Binding this target means covering a greasy, methionine-rich surface without neglecting the polar groups around it. The target is a DUF305 domain-containing protein from Streptosporangiales. At the site in question, helices present Phe2, Met5, Trp54 and Met108, while loops contribute Met1, Leu56, Met64, Pro65, Met66 and Met70. Acidic Glu4, Asp67, Glu111 and Glu112 lie among them, and the loops also expose backbone groups that can hydrogen-bond. A binder therefore needs nonpolar bulk in some places and well-placed polar groups in others.

The structures and outcomes described here all come from a prediction model, and no experiment has tested them.

Target sequence: MFAEMMIPHHRQAVEMAKPAEDRAGSSQVRELAAKIEAAQTPEIQTMSGWLTGWGLKAPGEGAMPMDHGMPGMMSASDMKKLERLSGAAFDKAFLTMMIRHHEGAIAMAKEEQANGAYEPARRMAASIVSSQSAEIRTMKELLK

The binder is a 64-residue minibinder, with two helices joined by a loop. The model finds no reliable placement for the starting version, so its contacts cannot be described. It serves as the first reference.

Starting binder sequence: SNMTREEEIEEFIRNVKAHIYYVKAFKLSLKHGPDMTPKSAEFYRKFLIKYLNYLIRRAKELLQ

Structure prediction before any mutation:
């Protein structure tokens, strides 16, 4: 269940981060967004590989908003709002939304660390908790 | 969002299909045991119930 739920969660983070290259007002937000995209794309590939290796179907790219069922997911309306912003307004919305999004990922990762059965997934979950907690601290400082 | 009624119905159908996917994934995880503990199962069961309640509410809104 961890991989099936975390894959679409990560895909949305990549979708949120992609516009920052052209739309972010500050270089710090642009650089942070690039780091988030770079870190989460390989994790999507790894989790998809686990599912297919087990003979399970990975979630399809178009199959998956559980936007009110998964912790911290953005709605379609939230995503459209972000896509229309630029400059300081983009920075504020991106940081606020990504903090909430990261908090959701951390909640799922802590569950996997504590109660998961597959050791590589538990290791990835530990890495997610560590790195995304640090990113939340960075994002909160950038909102000041 | 300013979605049309048809777009809202299509989104609802996609969300139902997504829920079906996760129910099937949950059943497979329970059947294979080593991939899920009782505490992990409770965590994911809560998400599945929460999302089903959302779908019921959404269906009622679309009937109006």
């Amino acid at each position: 269940m961890f991989a099936e739920m975390m894959i679409p969660h990560h895909r949305q983070a990549v979708e949120m981060a992609k516009p920052a290259e052209d739309r972010a007002g500050s270089s710090q937000v642009r650089e942070l967004a690039a780091k988030i995209e770079a870190a989460q794309t390989p994790e999507i590939q790894t989790m998809s590989g686990w599912l297919t290796g087990w003979g399970l179907k990975a979630p399809g790219e178009g199959a998956m908003p559980m936007d009110h069922g998964m912790p911290g997911m953005m709605s379609a309306s939230d995503m459209k709002k972000l896509e229309r912003l630029s400059g300081a307004a983009f920075d504020k919305a991106f940081l606020t939304m990504m903090i909430r999004h990261h908090e959701g990922a951390i909640a799922m990762a802590k569950e996997e660390q504590a109660n998961g059965a597959y050791e590589p997934a538990r290791r990835m979950a530990a890495s997610i908790v560590s790195s995304q907690s640090a990113e939340i601290r960075t994002m909160k400082e950038l909102l000041k | 969002s300013n979605m049309t009624r048809e777009e809202e119905i299509e989104e609802f159908i996609r969300n139902v299909k997504a829920h079906i996917y996760y129910v099937k994934a949950f059943k497979l995880s329970l059947k294979h045991g080593p991939d899920m503990t009782p505490k992990s199962a409770e965590f994911y069961r809560k998400f599945l119930i929460k999302y089903l309640n959302y779908l019921i509410r959404r269906a009622k809104e679309l009937l109006q």

The first design carries two changes, Tyr21Arg in the binder's helix 1 and Phe43Leu in helix 2. What the old residues touch is unknown. Predicted binding is weaker, and the reference stays. The new side chains have no dependable placement either, so no contact explains the result.

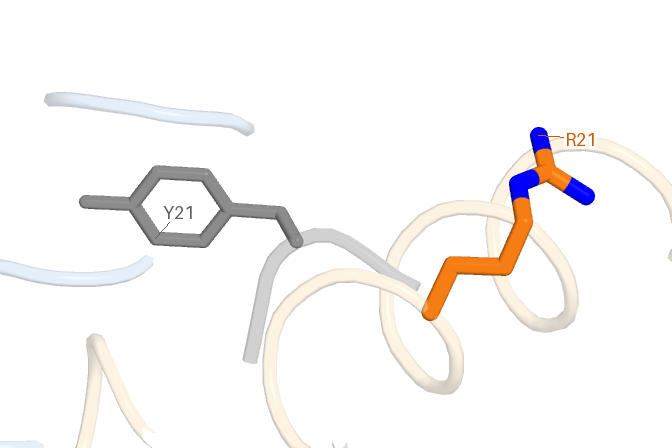
Close-up of Tyr21Arg, with the old side chain in gray and the new one in orange, the old binder laid onto the new pose; no target residue, which would be blue, is close enough to be drawn. Throughout, dashed lines are the polar contacts of just the one model drawn; only those that persist from model to model count as bonds in the text.

The next design combines Ser1Leu at the start of the binder, Ala18Arg in helix 1 and Thr37Gln in the loop. The old contacts are again unknown. Together the changes are predicted to be harmful, and the reference is kept. With no trustworthy pose before or after, the cause stays open.

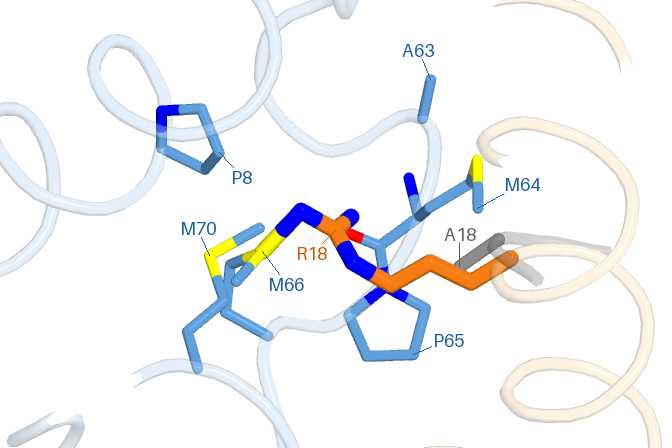
Close-up of Ala18Arg near target residues Pro8, Ala63, Met64, Pro65, Met66 and Met70.

Ala25Leu, in helix 1, is now paired with Gly33Asp, in the loop between the helices. Neither old residue has a known contact. Predicted binding is far stronger, and this design becomes the reference, carrying Leu25 and Asp33 forward. The binder now has a confident placement. Leu25 lies against the target's Met1 and Glu4, while Asp33 hydrogen-bonds to the backbone of Met1 and rests on Trp54, despite sitting near the like-charged Glu4. Added nonpolar bulk and a new polar group probably both suit the site, but their shares cannot be separated.

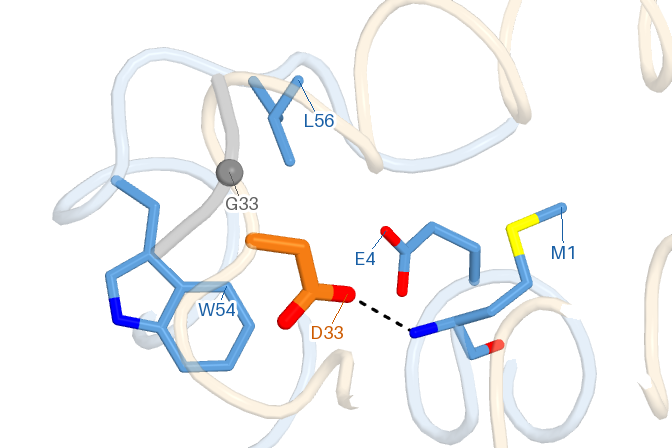
Close-up of Gly33Asp, with the old binder laid onto the new pose, near target residues Met1, Glu4, Trp54 and Leu56.

Next come Glu11Phe in helix 1 and Phe43Tyr in helix 2. In the reference, the binder's Glu11 sits near the target's Asp67, a like charge, and Phe43 rests against Glu111. The pair is predicted to be very harmful, and the reference stands. The confident placement is lost, so there are no new contacts to read. One possible factor is the hydroxyl that Tyr43 adds to a formerly nonpolar ring.

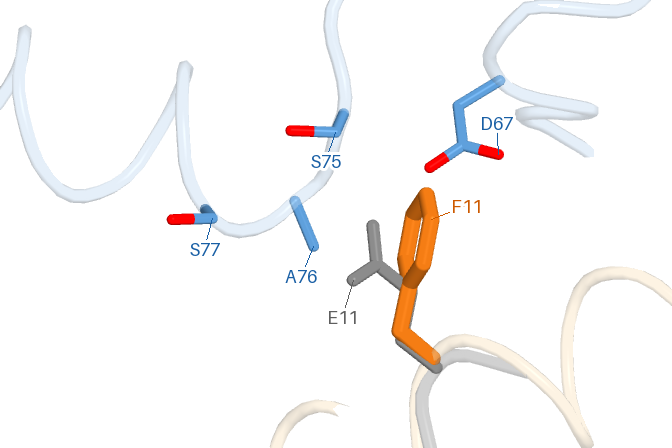
Close-up of Glu11Phe, with the variant laid onto the earlier design's pose, near target residues Asp67, Ser75, Ala76 and Ser77.

The following design changes Ala18Pro in helix 1, and Phe47Leu and Tyr51Ala in helix 2. Ala18 touches the target's Met66. Phe47 covers Met5, Met66, Gly69 and Met70, and Tyr51 lies on Met66, His68 and Gly69 while hydrogen-bonding to the backbone of Asp67. The set is predicted to be harmless, with binding essentially unchanged, and the reference is retained. Pro18 reaches Met64, Pro65 and Met66; Leu47 keeps Met5 and adds Pro71; Ala51 only grazes the loop. Elsewhere, the binder's Phe43 gains Met108 and Tyr44 gains Phe2. These gains may offset the contacts lost with the two aromatic rings.

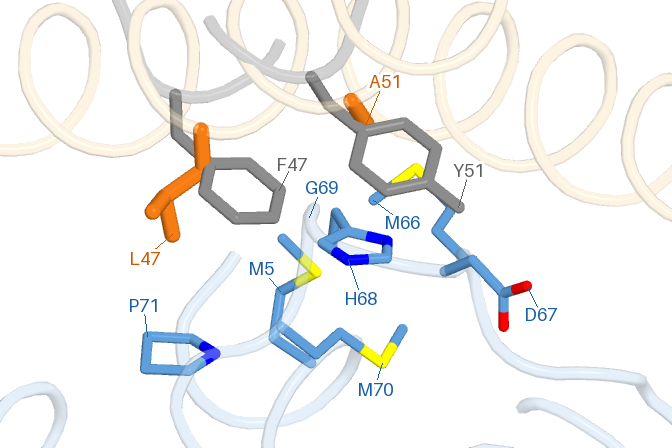
Close-up of Tyr51Ala and Phe47Leu near target residues Met5, Met66, Asp67, His68, Gly69, Met70 and Pro71.

Asp35Glu in the loop is tried with Ser40His in helix 2. The binder's Asp35 is densely connected: its backbone hydrogen-bonds with that of Ala117, its side chain hydrogen-bonds to the backbone of Ala117 and Tyr118, and it rests on Tyr118, all close to the like-charged Glu112. Ser40 touches Asn115. Predicted binding is far weaker, and the reference remains. No confident contacts survive. Glu35 keeps the charge but is longer, which may be enough to disturb so crowded a spot, though His40 could also be to blame.

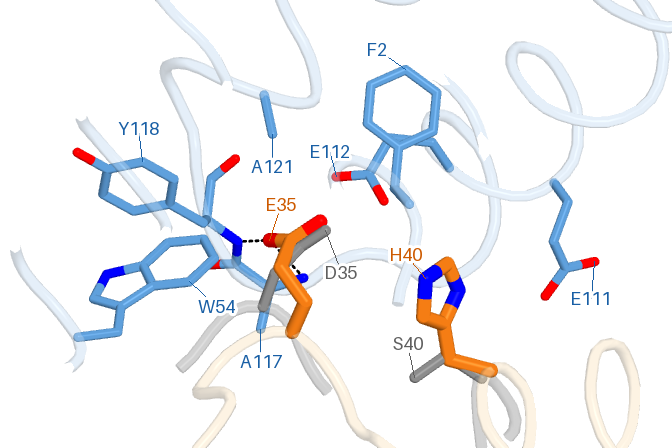
Close-up of Asp35Glu and Ser40His near target residues Phe2, Trp54, Glu111, Glu112, Ala117, Tyr118 and Ala121.

Another design makes three changes: Leu25Tyr in helix 1, with Asp33Leu and Asp35Gln in the loop. These replace the leucine on Met1 and Glu4, the aspartate bonded to Met1's backbone, and the aspartate bonded to the backbone of Ala117 and Tyr118. The combination is predicted to be severely harmful, so nothing is carried forward. The placement is no longer reliable. A likely contributor is Leu33, whose side chain cannot hydrogen-bond to Met1.

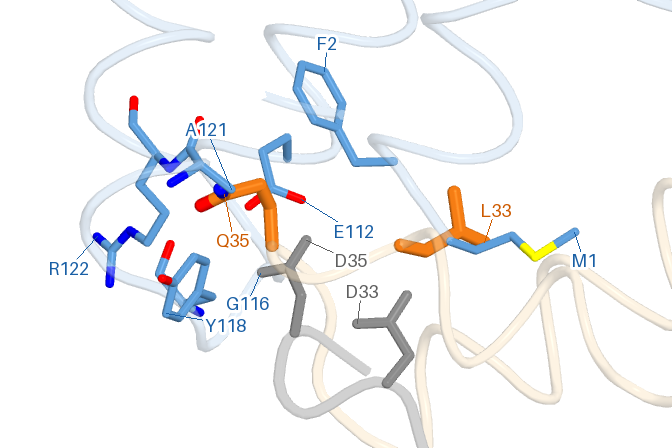
Close-up of Asp35Gln and Asp33Leu, with the variant laid onto the earlier design's pose, near target residues Met1, Phe2, Glu112, Gly116, Tyr118, Ala121 and Arg122.

Phe26Glu in helix 1 then joins Asp33Glu in the loop. Phe26 covers the target's Met1, and Asp33 makes its hydrogen bond to Met1's backbone beside Glu4 and Trp54. Binding is predicted to be much weaker, and the reference holds. The model gives no dependable new contacts. Glu26 puts a charge where a nonpolar ring met a methionine, a plausible cost, although the longer acid at position 33 may matter too.

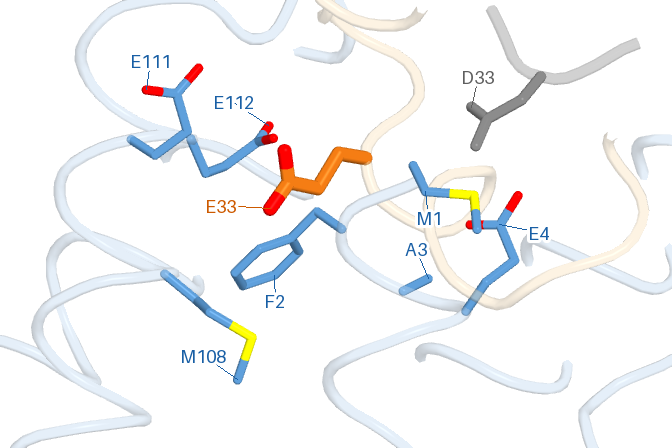
Close-up of Asp33Glu, with the variant laid onto the earlier design's pose, near target residues Met1, Phe2, Ala3, Glu4, Met108, Glu111 and Glu112.

Two helix 1 changes follow, Glu11Lys and Ser29Ile. The binder's Glu11 faces the like charge of Asp67, and Ser29 hydrogen-bonds to Glu4. The outcome is a large predicted loss, and the reference is unchanged. There is no confident pose to inspect. By charge alone, Lys11 ought to suit Asp67, so the loss may owe more to Ile29, whose side chain cannot hydrogen-bond to Glu4.

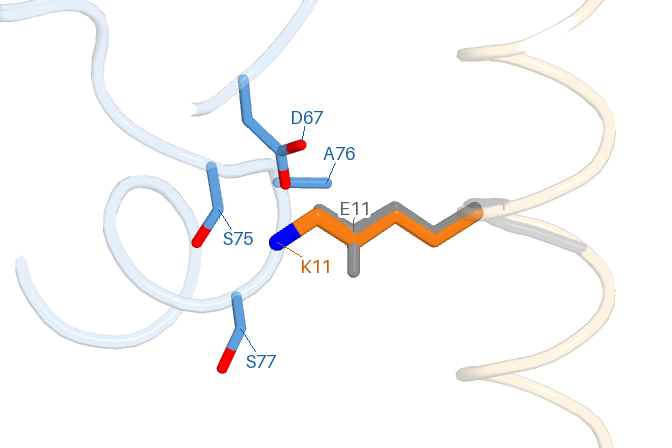
Close-up of Glu11Lys, with the variant laid onto the earlier design's pose, near target residues Asp67, Ser75, Ala76 and Ser77.

In helix 2, Lys39Leu is combined with Phe43Tyr. Lys39 lies against the target's Asn115, and Phe43 against Glu111. Together they are predicted to be very harmful, and the reference is kept. Confidence in the placement disappears. Leu39 offers a nonpolar side chain to polar Asn115, a poor match that may contribute, but Tyr43 is not excluded.

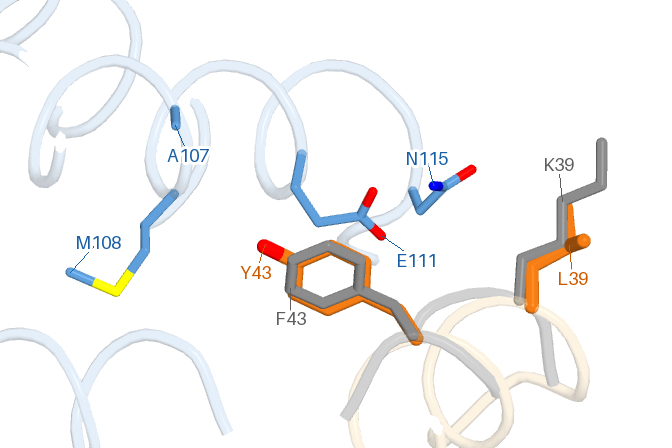
Close-up of Phe43Tyr and Lys39Leu, with the variant laid onto the earlier design's pose, near target residues Ala107, Met108, Glu111 and Asn115.

The next design has Tyr22Trp in helix 1, Asp35Leu in the loop and Phe43Arg in helix 2. Tyr22 nestles among the target's Met5, Met66 and Met70; Asp35 bonds to the backbone of Ala117 and Tyr118; Phe43 touches Glu111. Predicted binding is far weaker, leaving the reference in place. No reliable contacts replace the old ones. Leu35 cannot supply the side-chain hydrogen bonds of Asp35, which is one probable reason among three changes.

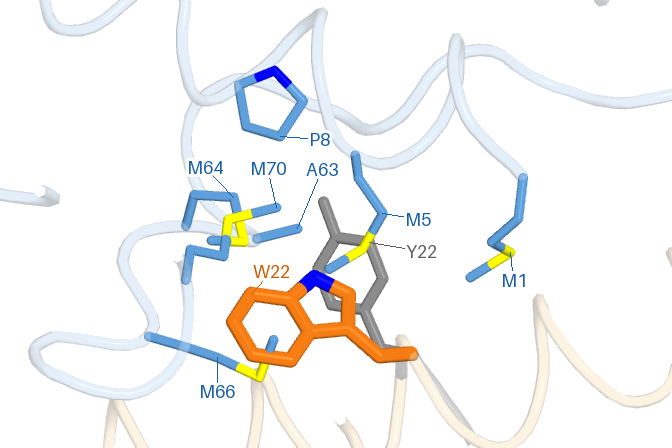
Close-up of Tyr22Trp, with the variant laid onto the earlier design's pose, near target residues Met1, Met5, Pro8, Ala63, Met64, Met66 and Met70.

Tyr22Thr and Ser29Arg in helix 1 are now joined by Tyr51Phe in helix 2. The old residues are the tyrosine on Met5, Met66 and Met70, the serine bonded to Glu4, and the tyrosine on Met66, His68 and Gly69 that bonds to Asp67's backbone. This set is predicted to be strongly harmful, and the reference survives. Here the new contacts are visible. Arg29 forms a salt bridge with Glu4 and reaches Met1 and Leu56, and the binder's Arg14 pairs with Asp67. However, Thr22 makes only marginal contact, Phe51 keeps just Gly69, and the binder loses contacts with Leu56, Trp54 and Asn115 made by His32, Asp33 and Ser40. The small Thr22 probably covers the methionines poorly, and the new salt bridges do not make up the difference.

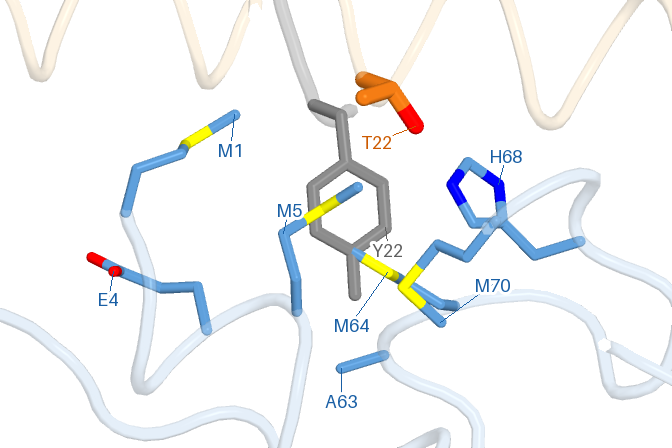
Close-up of Tyr22Thr near target residues Met1, Glu4, Met5, Ala63, Met64, His68 and Met70.

His32Met, at the end of helix 1, comes with Asp35Val and Thr37Tyr in the loop. His32 rests on the target's Leu56, Asp35 holds the backbone of Ala117 and Tyr118, and Thr37 hydrogen-bonds to the backbone of Asn115 while touching Ala117. Predicted binding drops sharply, and the reference stays. The pose is again uncertain. Like leucine, Val35 has no side-chain group to hydrogen-bond with that backbone, which may explain part of the loss.

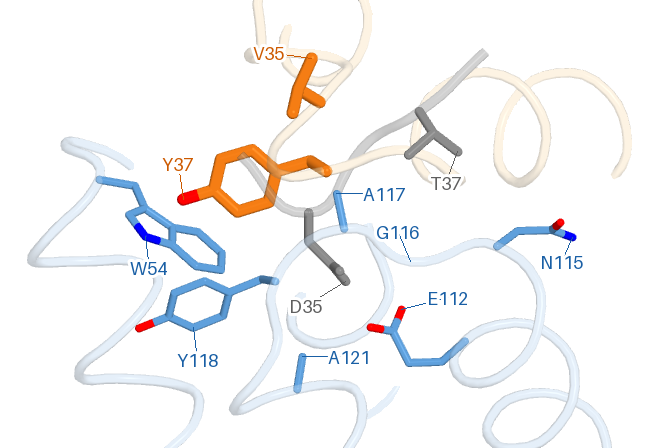
Close-up of Asp35Val and Thr37Tyr, with the variant laid onto the earlier design's pose, near target residues Trp54, Glu112, Asn115, Gly116, Ala117, Tyr118 and Ala121.

The design after that changes Ala18Glu and His19Phe in helix 1, and Tyr51Glu in helix 2. Ala18 touches the target's Met66, His19 scarcely meets it, and Tyr51 spans Met66, His68 and Gly69 with a hydrogen bond to Asp67's backbone. The set is predicted to be helpful, a clear improvement, and becomes the reference, carrying Glu18, Phe19 and Glu51 forward with Leu25 and Asp33. Glu18 hydrogen-bonds to the backbone of Met64 and lies on Met64 and Pro65. Glu51 hydrogen-bonds to the backbone of His68 and Gly69 and still touches Met66. Phe19 remains marginal. The binder's Tyr22, Phe43 and Tyr44 also gain Pro65, Met108 and Phe2, while Glu11 is no longer near Asp67 and Ser40 loses Asn115. The two acids probably help by satisfying exposed loop backbone, though the changes are not tested singly.

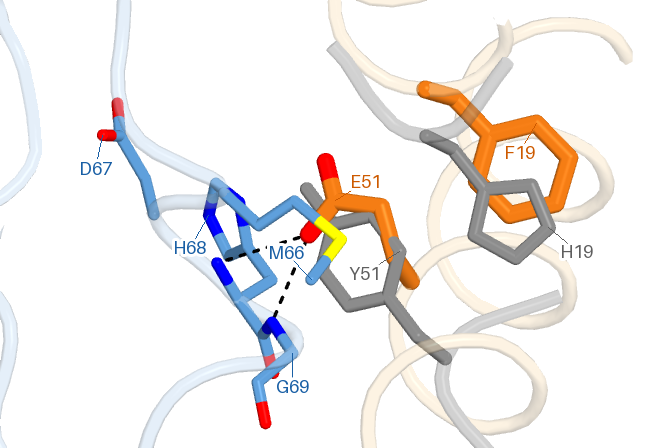
Close-up of Tyr51Glu and His19Phe near target residues Met66, Asp67, His68 and Gly69.

Against this new reference, Asp33His in the loop is combined with Lys39Gln and Leu48Met in helix 2. Asp33 bonds to Met1's backbone near Glu4 and Trp54, Lys39 lies on Asn115, and Leu48 on Met66. Predicted binding is far weaker, so the reference is retained. Yet His33 keeps the bond to Met1, adds one to Glu4 and touches Trp54 and Leu56, while Gln39 and Met48 preserve their contacts. Some neighbors shift, with Tyr22 and Phe47 both losing Met70, but the contacts do not account for so large a drop.

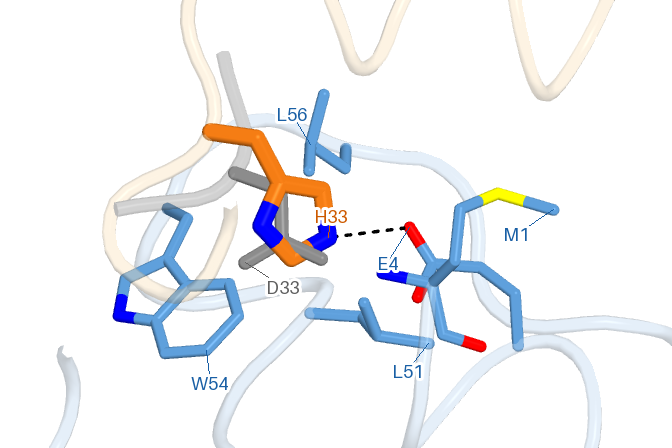
Close-up of Asp33His near target residues Met1, Glu4, Leu51, Trp54 and Leu56.

Arg14Phe in helix 1 and Tyr54Asn in helix 2 make up another design. Arg14 has no lasting contact with the target, and Tyr54 rests on His68. The pair is predicted to be harmful, and the reference does not change. Phe14 finds Met64, and Asn54 adds a hydrogen bond to His68 while still touching it. Against these local gains, the binder's Tyr22 and Phe47 lose Met70, and Glu11 returns to the like charge of Asp67. Reduced nonpolar cover on Met70 may contribute, but the evidence is mixed.

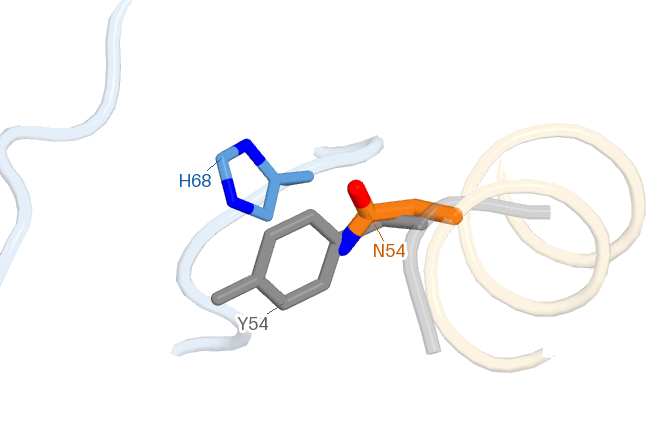
Close-up of Tyr54Asn near the target's His68.

Glu11Ile and Asn15Ser both fall in helix 1. Glu11 now only brushes the target's Ala76, and Asn15 has no steady contact. The changes are predicted to be harmless, with binding about the same, and the reference is not replaced. Neither Ile11 nor Ser15 makes a steady contact, which fits the small effect: these side chains appear to lie outside the working interface.

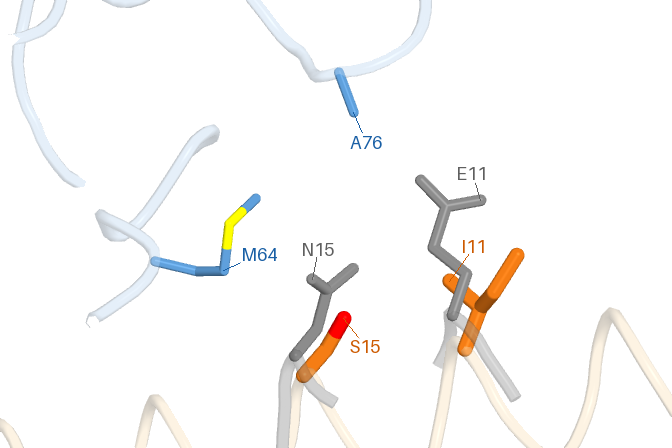
Close-up of Glu11Ile and Asn15Ser near target residues Met64 and Ala76.

The best design overall is therefore the one carrying Ala18Glu, His19Phe, Ala25Leu, Gly33Asp and Tyr51Glu. Its predicted binding is far stronger than that of the starting binder, and its modelled interface is confident.

Final binder sequence: SNMTREEEIEEFIRNVKEFIYYVKLFKLSLKHDPDMTPKSAEFYRKFLIKELNYLIRRAKELLQ

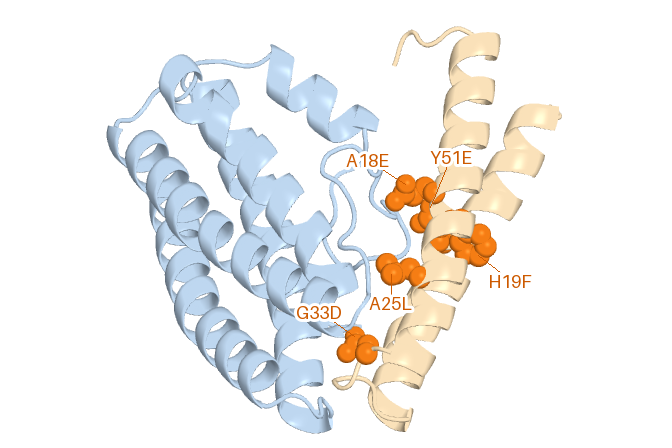
The whole final complex, with the target in pale blue, the binder in pale orange and the side chains that differ from the start shown as orange spheres.

What this target wants, as far as the predictions show, is a nonpolar core framed by precise polar contacts. In the binder, Tyr22, Leu25, Phe26, Phe43, Tyr44 and Phe47 supply the core, covering the target's Met1, Phe2, Met5, Met66, Met70 and Met108. The predictions favor keeping large, mostly nonpolar side chains there. Designs with Thr or Trp at 22, Glu at 26, or Tyr or Arg at 43 all fare much worse, though always alongside other changes. Position 47 may be more forgiving, since Leu appears in a harmless combination.

The loop calls for short, polar side chains. Asp33 meets Met1's backbone, Asp35 that of Ala117 and Tyr118, and Thr37 that of Asn115. Every replacement tried at 33 or 35 once the binder has a confident pose, whether nonpolar, longer or uncharged, belongs to a much weaker design. Keeping both aspartates is the cautious choice, even with acidic Glu4 and Glu112 nearby. Ser29, bonded to Glu4, also looks worth keeping.

Around the target's 64–69 loop, acids at 18 and 51 are favored for their hydrogen bonds to the backbone, though Pro18 and Ala51 are tolerated together in the earlier reference. Position 11 shows the limits of these lessons: Ile is harmless there beside Ser15, while Phe and Lys appear only in much weaker combinations. The main things to avoid are charge against the methionines, nonpolar side chains where the loop needs hydrogen bonds, and the assumption that one added contact will repay a disturbed core.